Q: How can an antibody grip a surface that mixes greasy side chains with charges of both signs? The target is a (2Fe-2S) ferredoxin domain-containing protein from Lentisphaeria.

Target: MKHTIVICMGSSCFARGNKRNLKIIEEYLAGHRIDCTLTGRGCVGKCRTGPNLSIDGENFERVDSESLIDLLEAKLKER

Starting Fv: VH: QITLKESGPTLVKPTQTLTLTCTFSGFSLDDPDDVLSWIRQPPGKALEWLASIKGGVVEIYNPSLKSRLTVTKDTSKNQVVLTMTNMDPVDTATYYCAREKDRVFLYWGQGTLVTVSS VL: DIQMTQSPSSLSTSVGDRVTITCRASQDILDDLAWYQQKPGKAPKLLIYDASTLHSGVASRFSGSGSGTDFTFTISSLQPEDVATYFCQQHVPLNRTFGQGTKLEIK

The two are predicted to dock like this:
């Protein structure tokens, strides 16, 4: 199954940690060989809830790097 | 030594799908850090990034063109394929593949000019 | 989408002169900016990344500065082989956009 991740790259989300989150996401996807389309977008009035991202259309707010791996495993690994 | 070479048709009619192949050597895209990208340049105009593929499986697209683009790695070859649907004369450009690191383009193919006309 | 605006669009100057090209981003990109040189009929060549870091093998007369939204590319003493079009590129993750380019010529 090909997954889709959209990550907010607006400057506020970027400063709040999505630069770090993106590196983790890219390494996780490639390392586990998960077929995924990864897309960036600007903020649309949601910068205060950052870092924001969506996985397969489901939105997540205030995503920190400590919990990100658990989120990726919960949403991307079907077992 | 890293090399990249673009191949495919040089003339495409409007509405057709363009398929380009990048044949590369000196890296394999099996390493999660290896990224191959497609960039185009219309004659006399700015460069436009189209798509990238990281580690052979993570696809990243220019949001303005995402609905028209697909990038894939051929698992049995050192090749990456770009398809672009619904070609139009404004898509006439030189198409490059490049090896990317940290989102900058270090090694480039020589490019292939694709003309879209009746 | 992050738009990059270069100025000037073209520049004609003399060998030995100092050349300055500017690039402005539509939003804060920190220092995620690269500069490329492109000669006619050739693919671009990376000169500078992270706003000010000189790529390996690039002549020391090239330099870059800036952060946030305003960036400057400088050739300290123009050489004949520097005749080219120069592009900035933001390299914020996931979206790579280029400036329109600055065509540099010698008088």
């Amino acid at each position: 199954m090909k997954h889709t991740i959209v990550i907010c790259m607006g400057s506020s989300c970027f400063a709040r940690g999505n630069k770090r989150n993106l590196k983790i996401i890219e390494e996780y996807l490639a390392g586990h060989r998960i077929d995924c389309t990864l897309t960036g977008r600007g903020c649309v009035g949601k910068c205060r809830t950052g870092p924001n991202l969506s996985i397969d259309g489901e939105n997540f707010e205030r995503v920190d790097s400590e919990s990100l791996i658990d989120l990726l495993e919960a949403k991307l690994k079907e077992r | 030594q890293i090399t990249l070479k673009e191949s495919g048709p040089t003339l495409v009619k409007p509405t057709q799908t363009l398929t380009l192949t990048c044949t590369f050597s000196g890296f394999s895209l099996d390493d999660p850090d290896d990224v191959l990208s497609w960039i185009r340049q219309p004659p006399g105009k700015a460069l436009e990034w189209l798509a990238s593929i990281k580690g052979g499986v993570v696809e990243i697209y220019n949001p303005s063109l995402k609905s028209r683009l697909t990038v894939t790695k051929d698992t049995s070859k050192n090749q990456v394929v770009l398809t672009m649907t619904n070609m139009d004369p404004v898509d006439t450009a030189t198409y490059y593949c490049a090896r990317e690191k940290d989102r900058v383009f270090l090694y480039w193919g020589q490019g292939t000019l694709v003309t879209v006309s009746s | 989408d992050i738009q990059m605006t270069q100025s000037p669009s073209s520049l004609s100057t003399s060998v030995g002169d100092r050349v300055t090209i500017t690039c402005r981003a539509s939003q804060d990109i920190l220092d995620d900016l690269a500069w490329y040189q492109q000669k006619p009929g050739k693919a671009p060549k990376l000169l500078i990344y992270d706003a000010s870091t000189l790529h390996s093998g690039v002549a020391s007369r090239f330099s870059g500065s800036g952060s946030g939204t305003d960036f400057t590319f400088t050739i300290s003493s123009l050489q004949p082989e520097d005749v080219a079009t120069y592009f900035c590129q933001q390299h914020v993750p996931l979206n790579r956009t280029f400036g329109q380019g600055t065509k540099l010529e010698i008088k």

A: It has to cover nonpolar groups while compensating polar ones for the water they lose. The structures and binding outcomes here are predictions, with no experiments behind them. Numbering is sequential along each chain. The start, our running best, has no reliable bound pose.

Q: I'm tempted to drop the candidate with tyrosine in place of VH Val58, arginine in place of VH Tyr61 and isoleucine in place of VL Pro93. Would I miss a better binder?

A: No, predicted binding declines. Neither design docks convincingly, so contacts cannot say why.

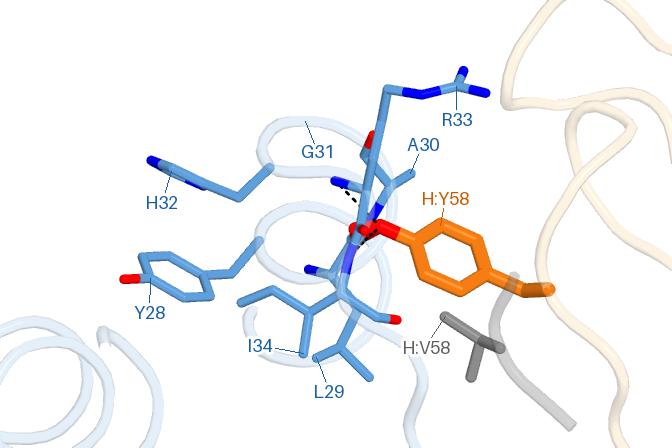
Tyrosine (orange) in place of VH Val58 (gray), near target Leu29 and Ala30 (blue). Each close-up shows one of several predicted models, with close polar atoms joined by dashes; the description keeps to bonds found in a majority of the models.

Q: Would aspartate in place of VH Gly56, lysine in place of VH Glu59 and tyrosine in place of VL Val92 be a gain or a loss?

A: Neither. Predicted binding is about the same, and the pose stays uncertain.

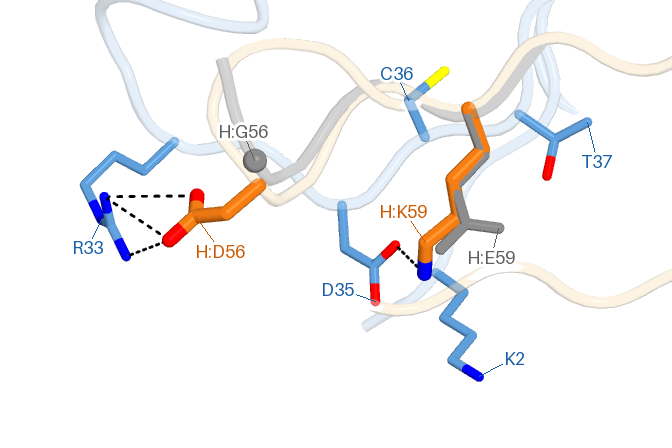
Lysine and aspartate in place of VH Glu59 and Gly56, near target Lys2, Arg33 and Asp35.

Q: Is glutamine in place of VH Gly55 enhancing, neutral or detrimental?

A: Detrimental, as modelled. The loop may need glycine's flexibility, but no dependable pose supports that.

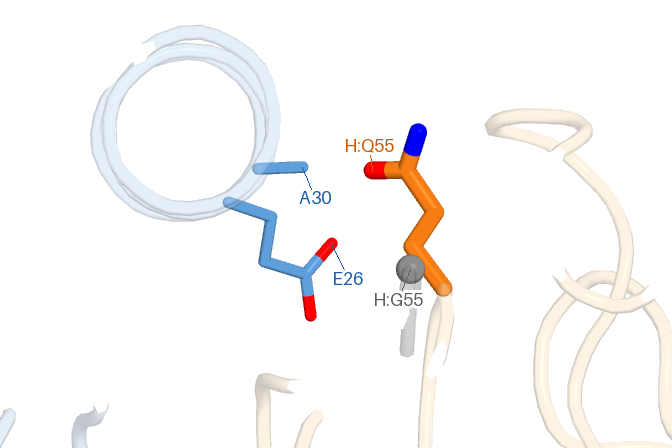
Glutamine in place of VH Gly55, near target Glu26 and Ala30.

Q: Are tryptophans in place of VH Lys54 and Val57, with arginine in place of VL Leu94, likely to make it stickier?

A: No, it is predicted to be less sticky, and its placement remains unresolved.

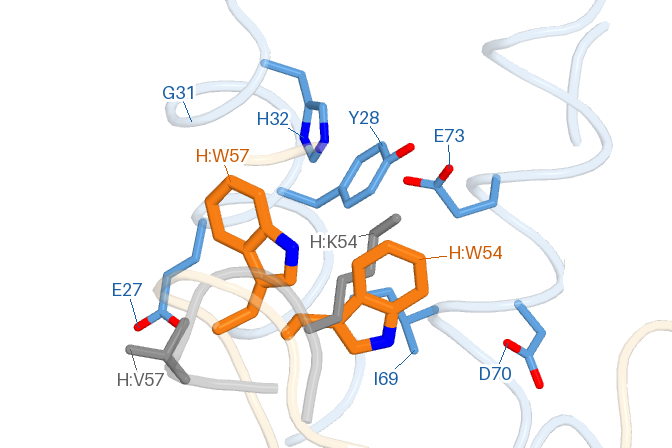
Tryptophans in place of VH Lys54 and Val57, near target Tyr28 and His32, with the old binder overlaid on the new pose.

Q: Hypothetically, would threonine in place of VH Val57, tryptophan in place of VH Tyr61 and glycine in place of VL Asp28 be worse or better?

A: Worse in the prediction, with no trustworthy contacts to interpret.

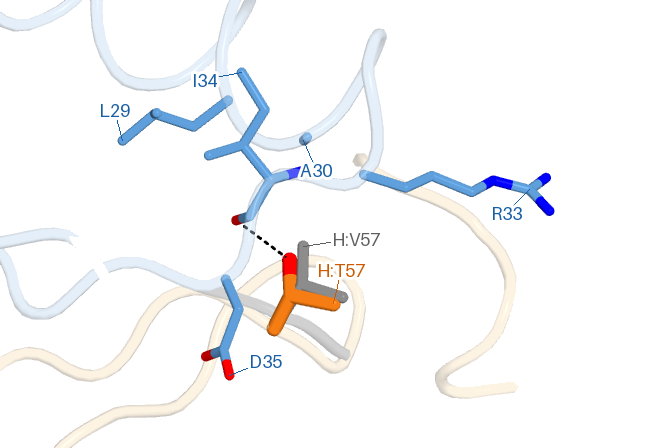
Threonine in place of VH Val57, near target Arg33 and Ile34.

Q: Would I miss anything by dropping aspartate in place of VH Lys54, valine in place of VH Ile60 and threonine in place of VL Leu94?

A: No, computed binding falls. The pose is too uncertain to explain it.

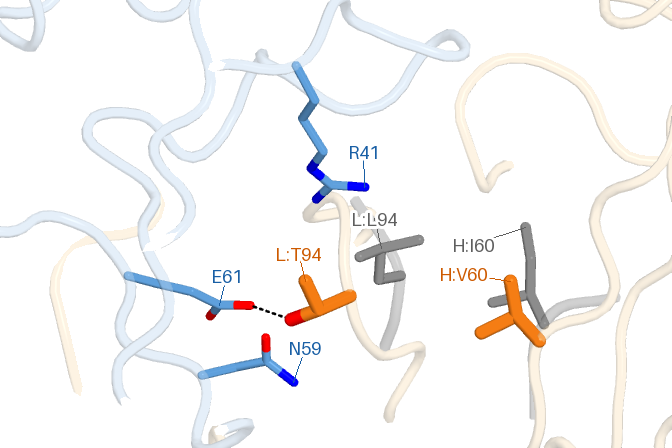
Threonine in place of VL Leu94 and valine in place of VH Ile60, near target Arg41 and Glu61, with the old binder overlaid on the new pose.

Q: Gain or loss for threonine in place of VH Asp30, leucine in place of VH Pro32 and phenylalanine in place of VL Asp32?

A: A predicted loss, again without a settled pose. The start remains the running best.

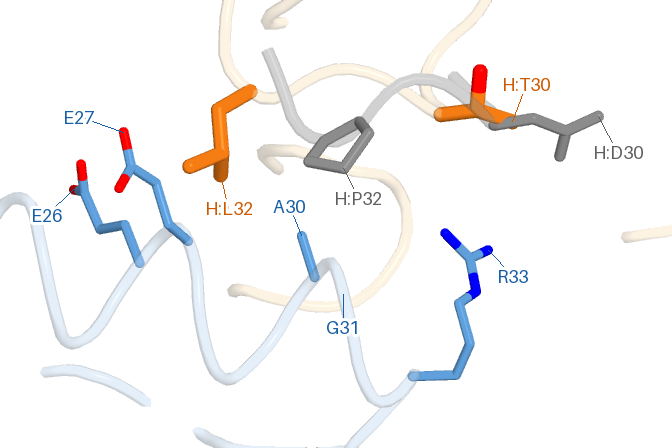
Threonine and leucine in place of VH Asp30 and Pro32, near target Ala30, Gly31 and Arg33.

Q: How would you classify tyrosine in place of VL Val92 with threonine in place of VL Pro93?

A: Strongly enhancing in the prediction, and this becomes the running best. A defined pose appears, with these CDR-L3 residues on a largely nonpolar patch: VL Tyr92 lies against target Phe14 and Lys19, and VL Thr93 against target Met9 and Phe14. The ring plausibly covers more surface than valine, and removing proline may let the loop adjust, but their shares cannot be separated.

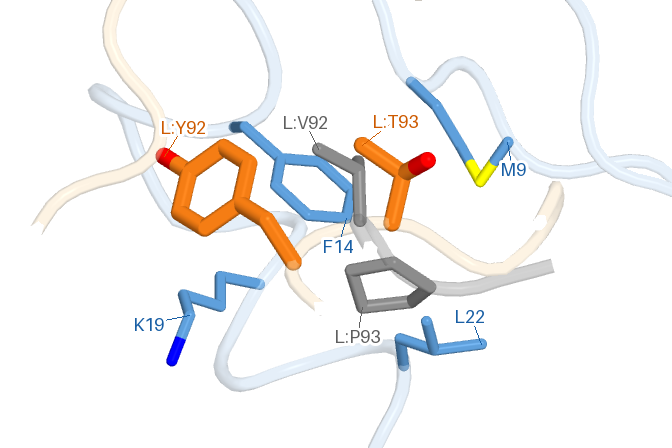
Tyrosine and threonine in place of VL Val92 and Pro93, near target Met9, Phe14 and Lys19.

Q: Is lysine in place of VH Val57 likely to make that design stickier?

A: No, predicted binding is far weaker. This CDR-H2 valine nestles against target Arg33 and Ile34 and makes a backbone-to-backbone hydrogen bond with target Cys36. With lysine the defined pose disappears, suggesting that a long, charged chain fits poorly.

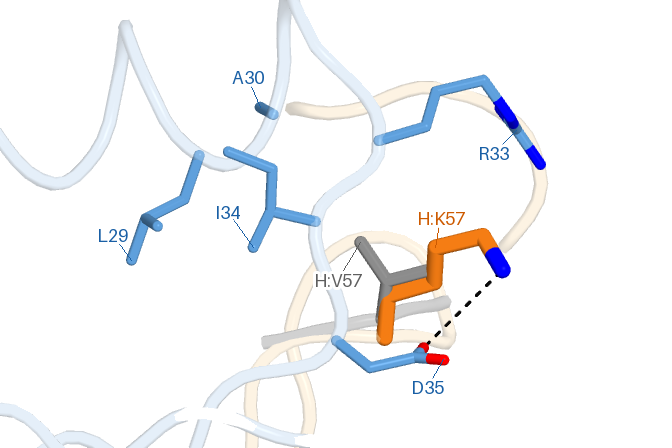
Lysine in place of VH Val57, near target Arg33 and Ile34.

Q: Suppose we have alanine in place of VH Val57, tryptophan in place of VL Tyr92 and aspartate in place of VL Asn95. Worse or better?

A: Far worse, as computed. Alanine keeps the backbone bond but loses valine's packing, and VH Val58 leaves target Ala30. Aspartate loses asparagine's hydrogen bond to the target Gly40 backbone and only grazes target Met9. Tryptophan retains tyrosine's partners and adds a backbone hydrogen bond to target Lys19, apparently too little compensation.

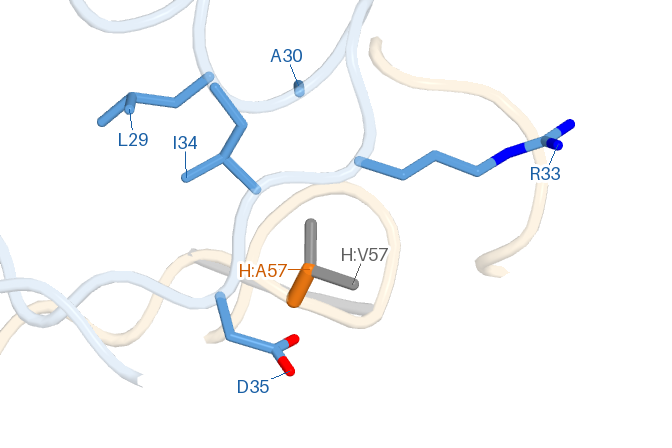
Alanine in place of VH Val57, near target Arg33 and Ile34.

Q: If I drop valine in place of VH Ile60 with phenylalanine in place of VL Tyr92, do I miss a better binder?

A: No, expected binding declines. Valine still meets target Leu38, but phenylalanine touches target Lys19 without Phe14, and VL Asn95 loses its hydrogen bond. Tyrosine's hydroxyl may help seat the loop, though either substitution could be responsible.

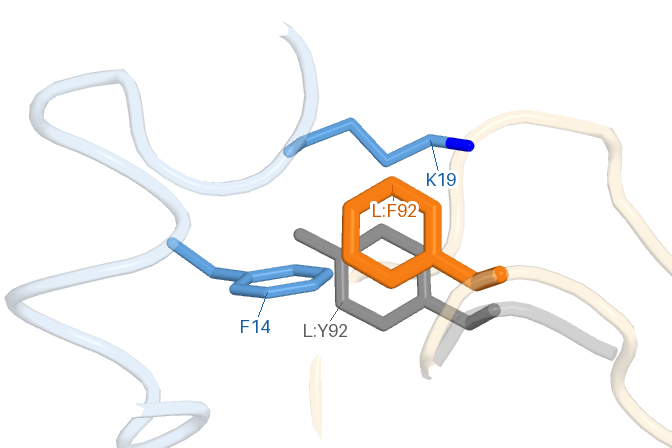
Phenylalanine in place of VL Tyr92, near target Phe14 and Lys19.

Q: Would asparagine in place of VH Pro32 be a gain or a loss?

A: A predicted loss. This CDR-H1 proline rests on target Ala30 and Gly31, while asparagine reaches only Ala30. A rigid, nonpolar ring probably suits those small helix residues better.

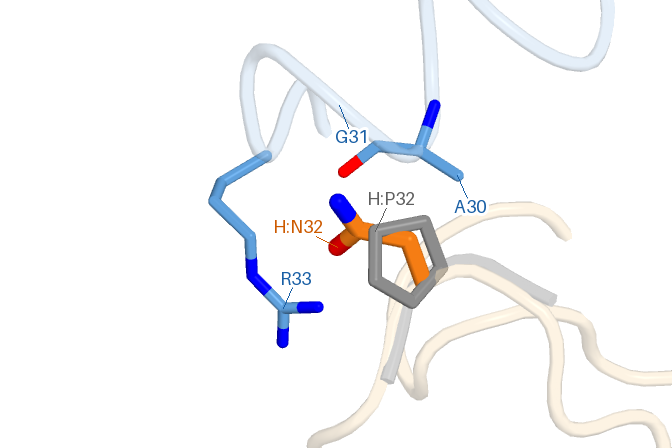
Asparagine in place of VH Pro32, near target Ala30 and Gly31.

Q: Classify histidine in place of VH Pro32, aspartate in place of VH Lys54 and methionine in place of VL Asn95.

A: Severely detrimental in the model, with no reliable pose left. The proline's packing and the asparagine's hydrogen bond are both at stake, as is lysine's contact with target Glu26 and Ala30. Aspartate might repel that glutamate, but no single cause is isolated.

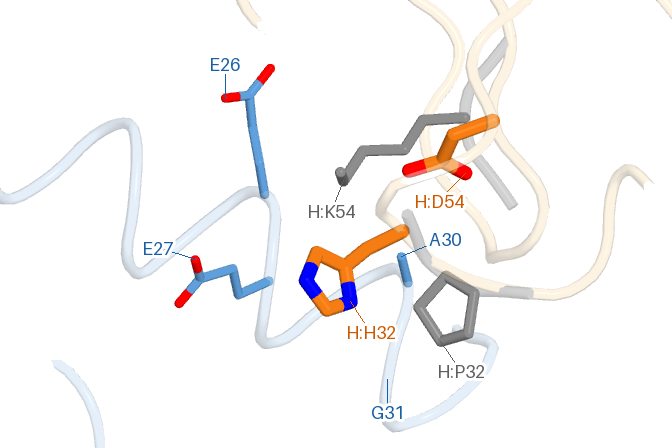
Histidine and aspartate in place of VH Pro32 and Lys54, overlaid on the earlier pose near target Glu26 and Ala30.

Q: Is lysine in place of VH Glu59, on its own, likely to be stickier?

A: Yes, it is predicted to be stickier and joins the running best. The backbone bonds to target Cys36 and Leu38 persist, while the salt bridge switches from target Lys2 to Asp35, perhaps a better-placed partner. An earlier candidate containing this lysine shows no gain, so its benefit seems to depend on the residues accompanying it.

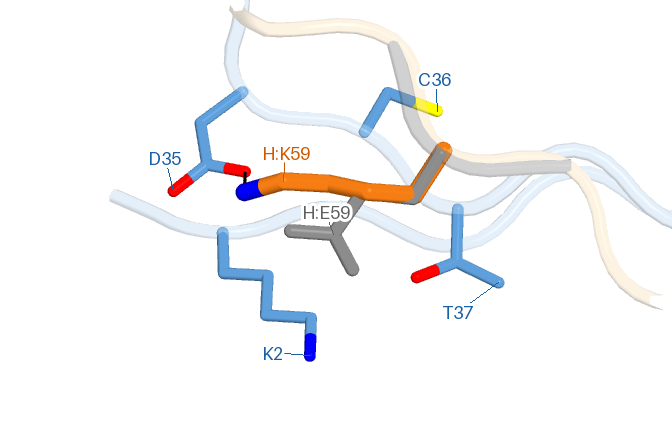
Lysine in place of VH Glu59, near target Lys2 and Asp35.

Q: Hypothetically, would tryptophan in place of VH Asp30, tyrosine in place of VH Arg103 and glutamate in place of VL Leu30 be worse or better?

A: Better by prediction, and all three carry forward. Tryptophan keeps a backbone hydrogen bond to target Arg33 and also leans on it. In CDR-H3, tyrosine trades a salt bridge with target Glu26 for a hydrogen bond, plus packing against target Leu22 and Glu26. In CDR-L1, glutamate forms a salt bridge with target Lys19, which leucine hardly reaches. Together these apparently outweigh VL Leu94 losing touch with target Thr39.

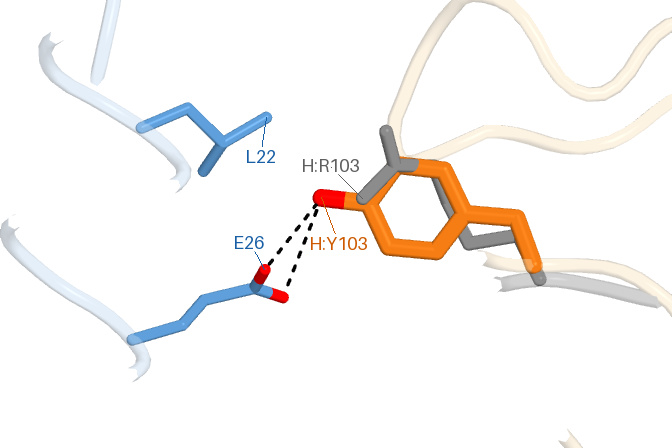
Tyrosine in place of VH Arg103, near target Leu22 and Glu26.

Q: I'm tempted to drop aspartate in place of both VH Trp30 and VL Ser52. Would I miss an improvement?

A: No, predicted binding is about the same, so the running best stands. VH Asp30 only brushes target Arg33, and VL position 52 has no lasting contact either way. Tryptophan's contacts thus look dispensable, suggesting the previous gain owes more to VH Tyr103, VL Glu30 or both.

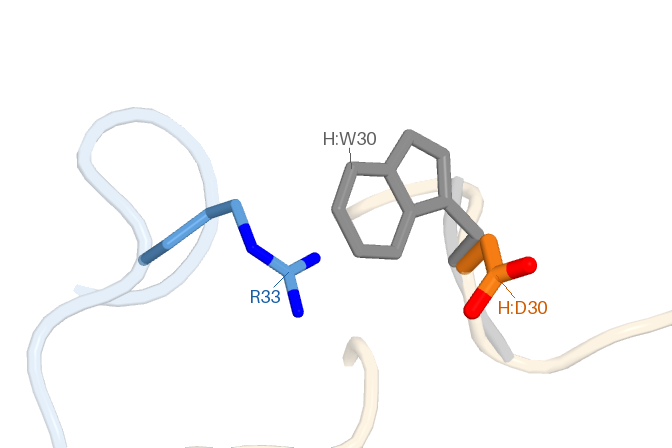
Aspartate in place of VH Trp30, near target Arg33.

Q: Gain or loss for methionine in place of VH Gly55 with glutamine in place of VL Asp32?

A: A large predicted loss. Methionine touches target Ala30 but gives up glycine's backbone hydrogen bond to target Arg33. VH Trp30 loses its own bond there, and VH Pro32 comes off the helix. Glutamine forfeits aspartate's salt bridge with target Lys19. VL Tyr92 gains a backbone bond to that lysine and VL Leu94 regains target Thr39, but crowding and lost charge pairing may cost more.

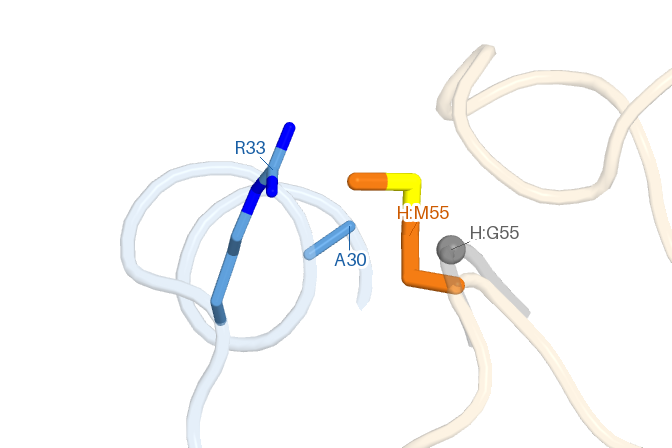
Methionine in place of VH Gly55, near target Ala30 and Arg33.

Q: Which design is best overall?

A: The one carrying VH Trp30, Lys59 and Tyr103 with VL Glu30, Tyr92 and Thr93. It is predicted to bind far better than the start, with a confidently modelled interface.

Its sequence: VH: QITLKESGPTLVKPTQTLTLTCTFSGFSLWDPDDVLSWIRQPPGKALEWLASIKGGVVKIYNPSLKSRLTVTKDTSKNQVVLTMTNMDPVDTATYYCAREKDYVFLYWGQGTLVTVSS VL: DIQMTQSPSSLSTSVGDRVTITCRASQDIEDDLAWYQQKPGKAPKLLIYDASTLHSGVASRFSGSGSGTDFTFTISSLQPEDVATYFCQQHYTLNRTFGQGTKLEIK

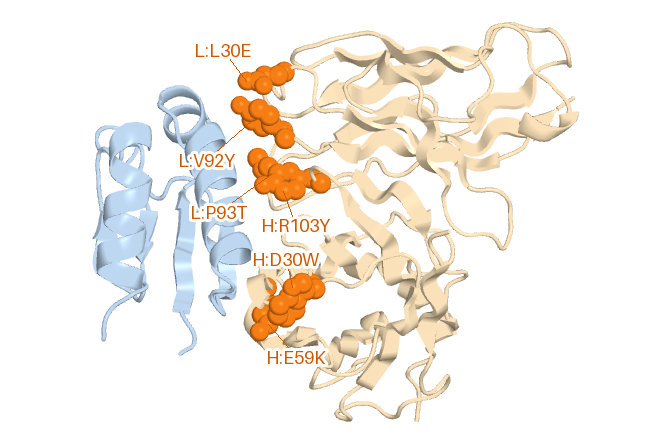
The final complex, with the target pale blue, the binder pale orange and side chains that differ from the start as orange spheres.

Q: So what does this target want from a binder?

A: The predictions favor covering target Met9 and Phe14 with VL Tyr92 and a small neighbor, Thr93, backed by nonpolar VL Leu94 and hydrogen-bonding VL Asn95. They favor pairing the CDR-H2 backbone with target Cys36 and Leu38, with compact, nonpolar VH Val57 and a positive VH Lys59 facing target Asp35. Acids at VL 30 and 32 suit target Lys19, and VH Tyr103 offers a ring and a hydroxyl to target Leu22 and Glu26. They disfavor lysine at VH 57, long side chains at VH 55 and replacing VH Pro32. Less certainly, since other substitutions come along, they also disfavor losing VH Lys54, VL Asp32 or VL Asn95.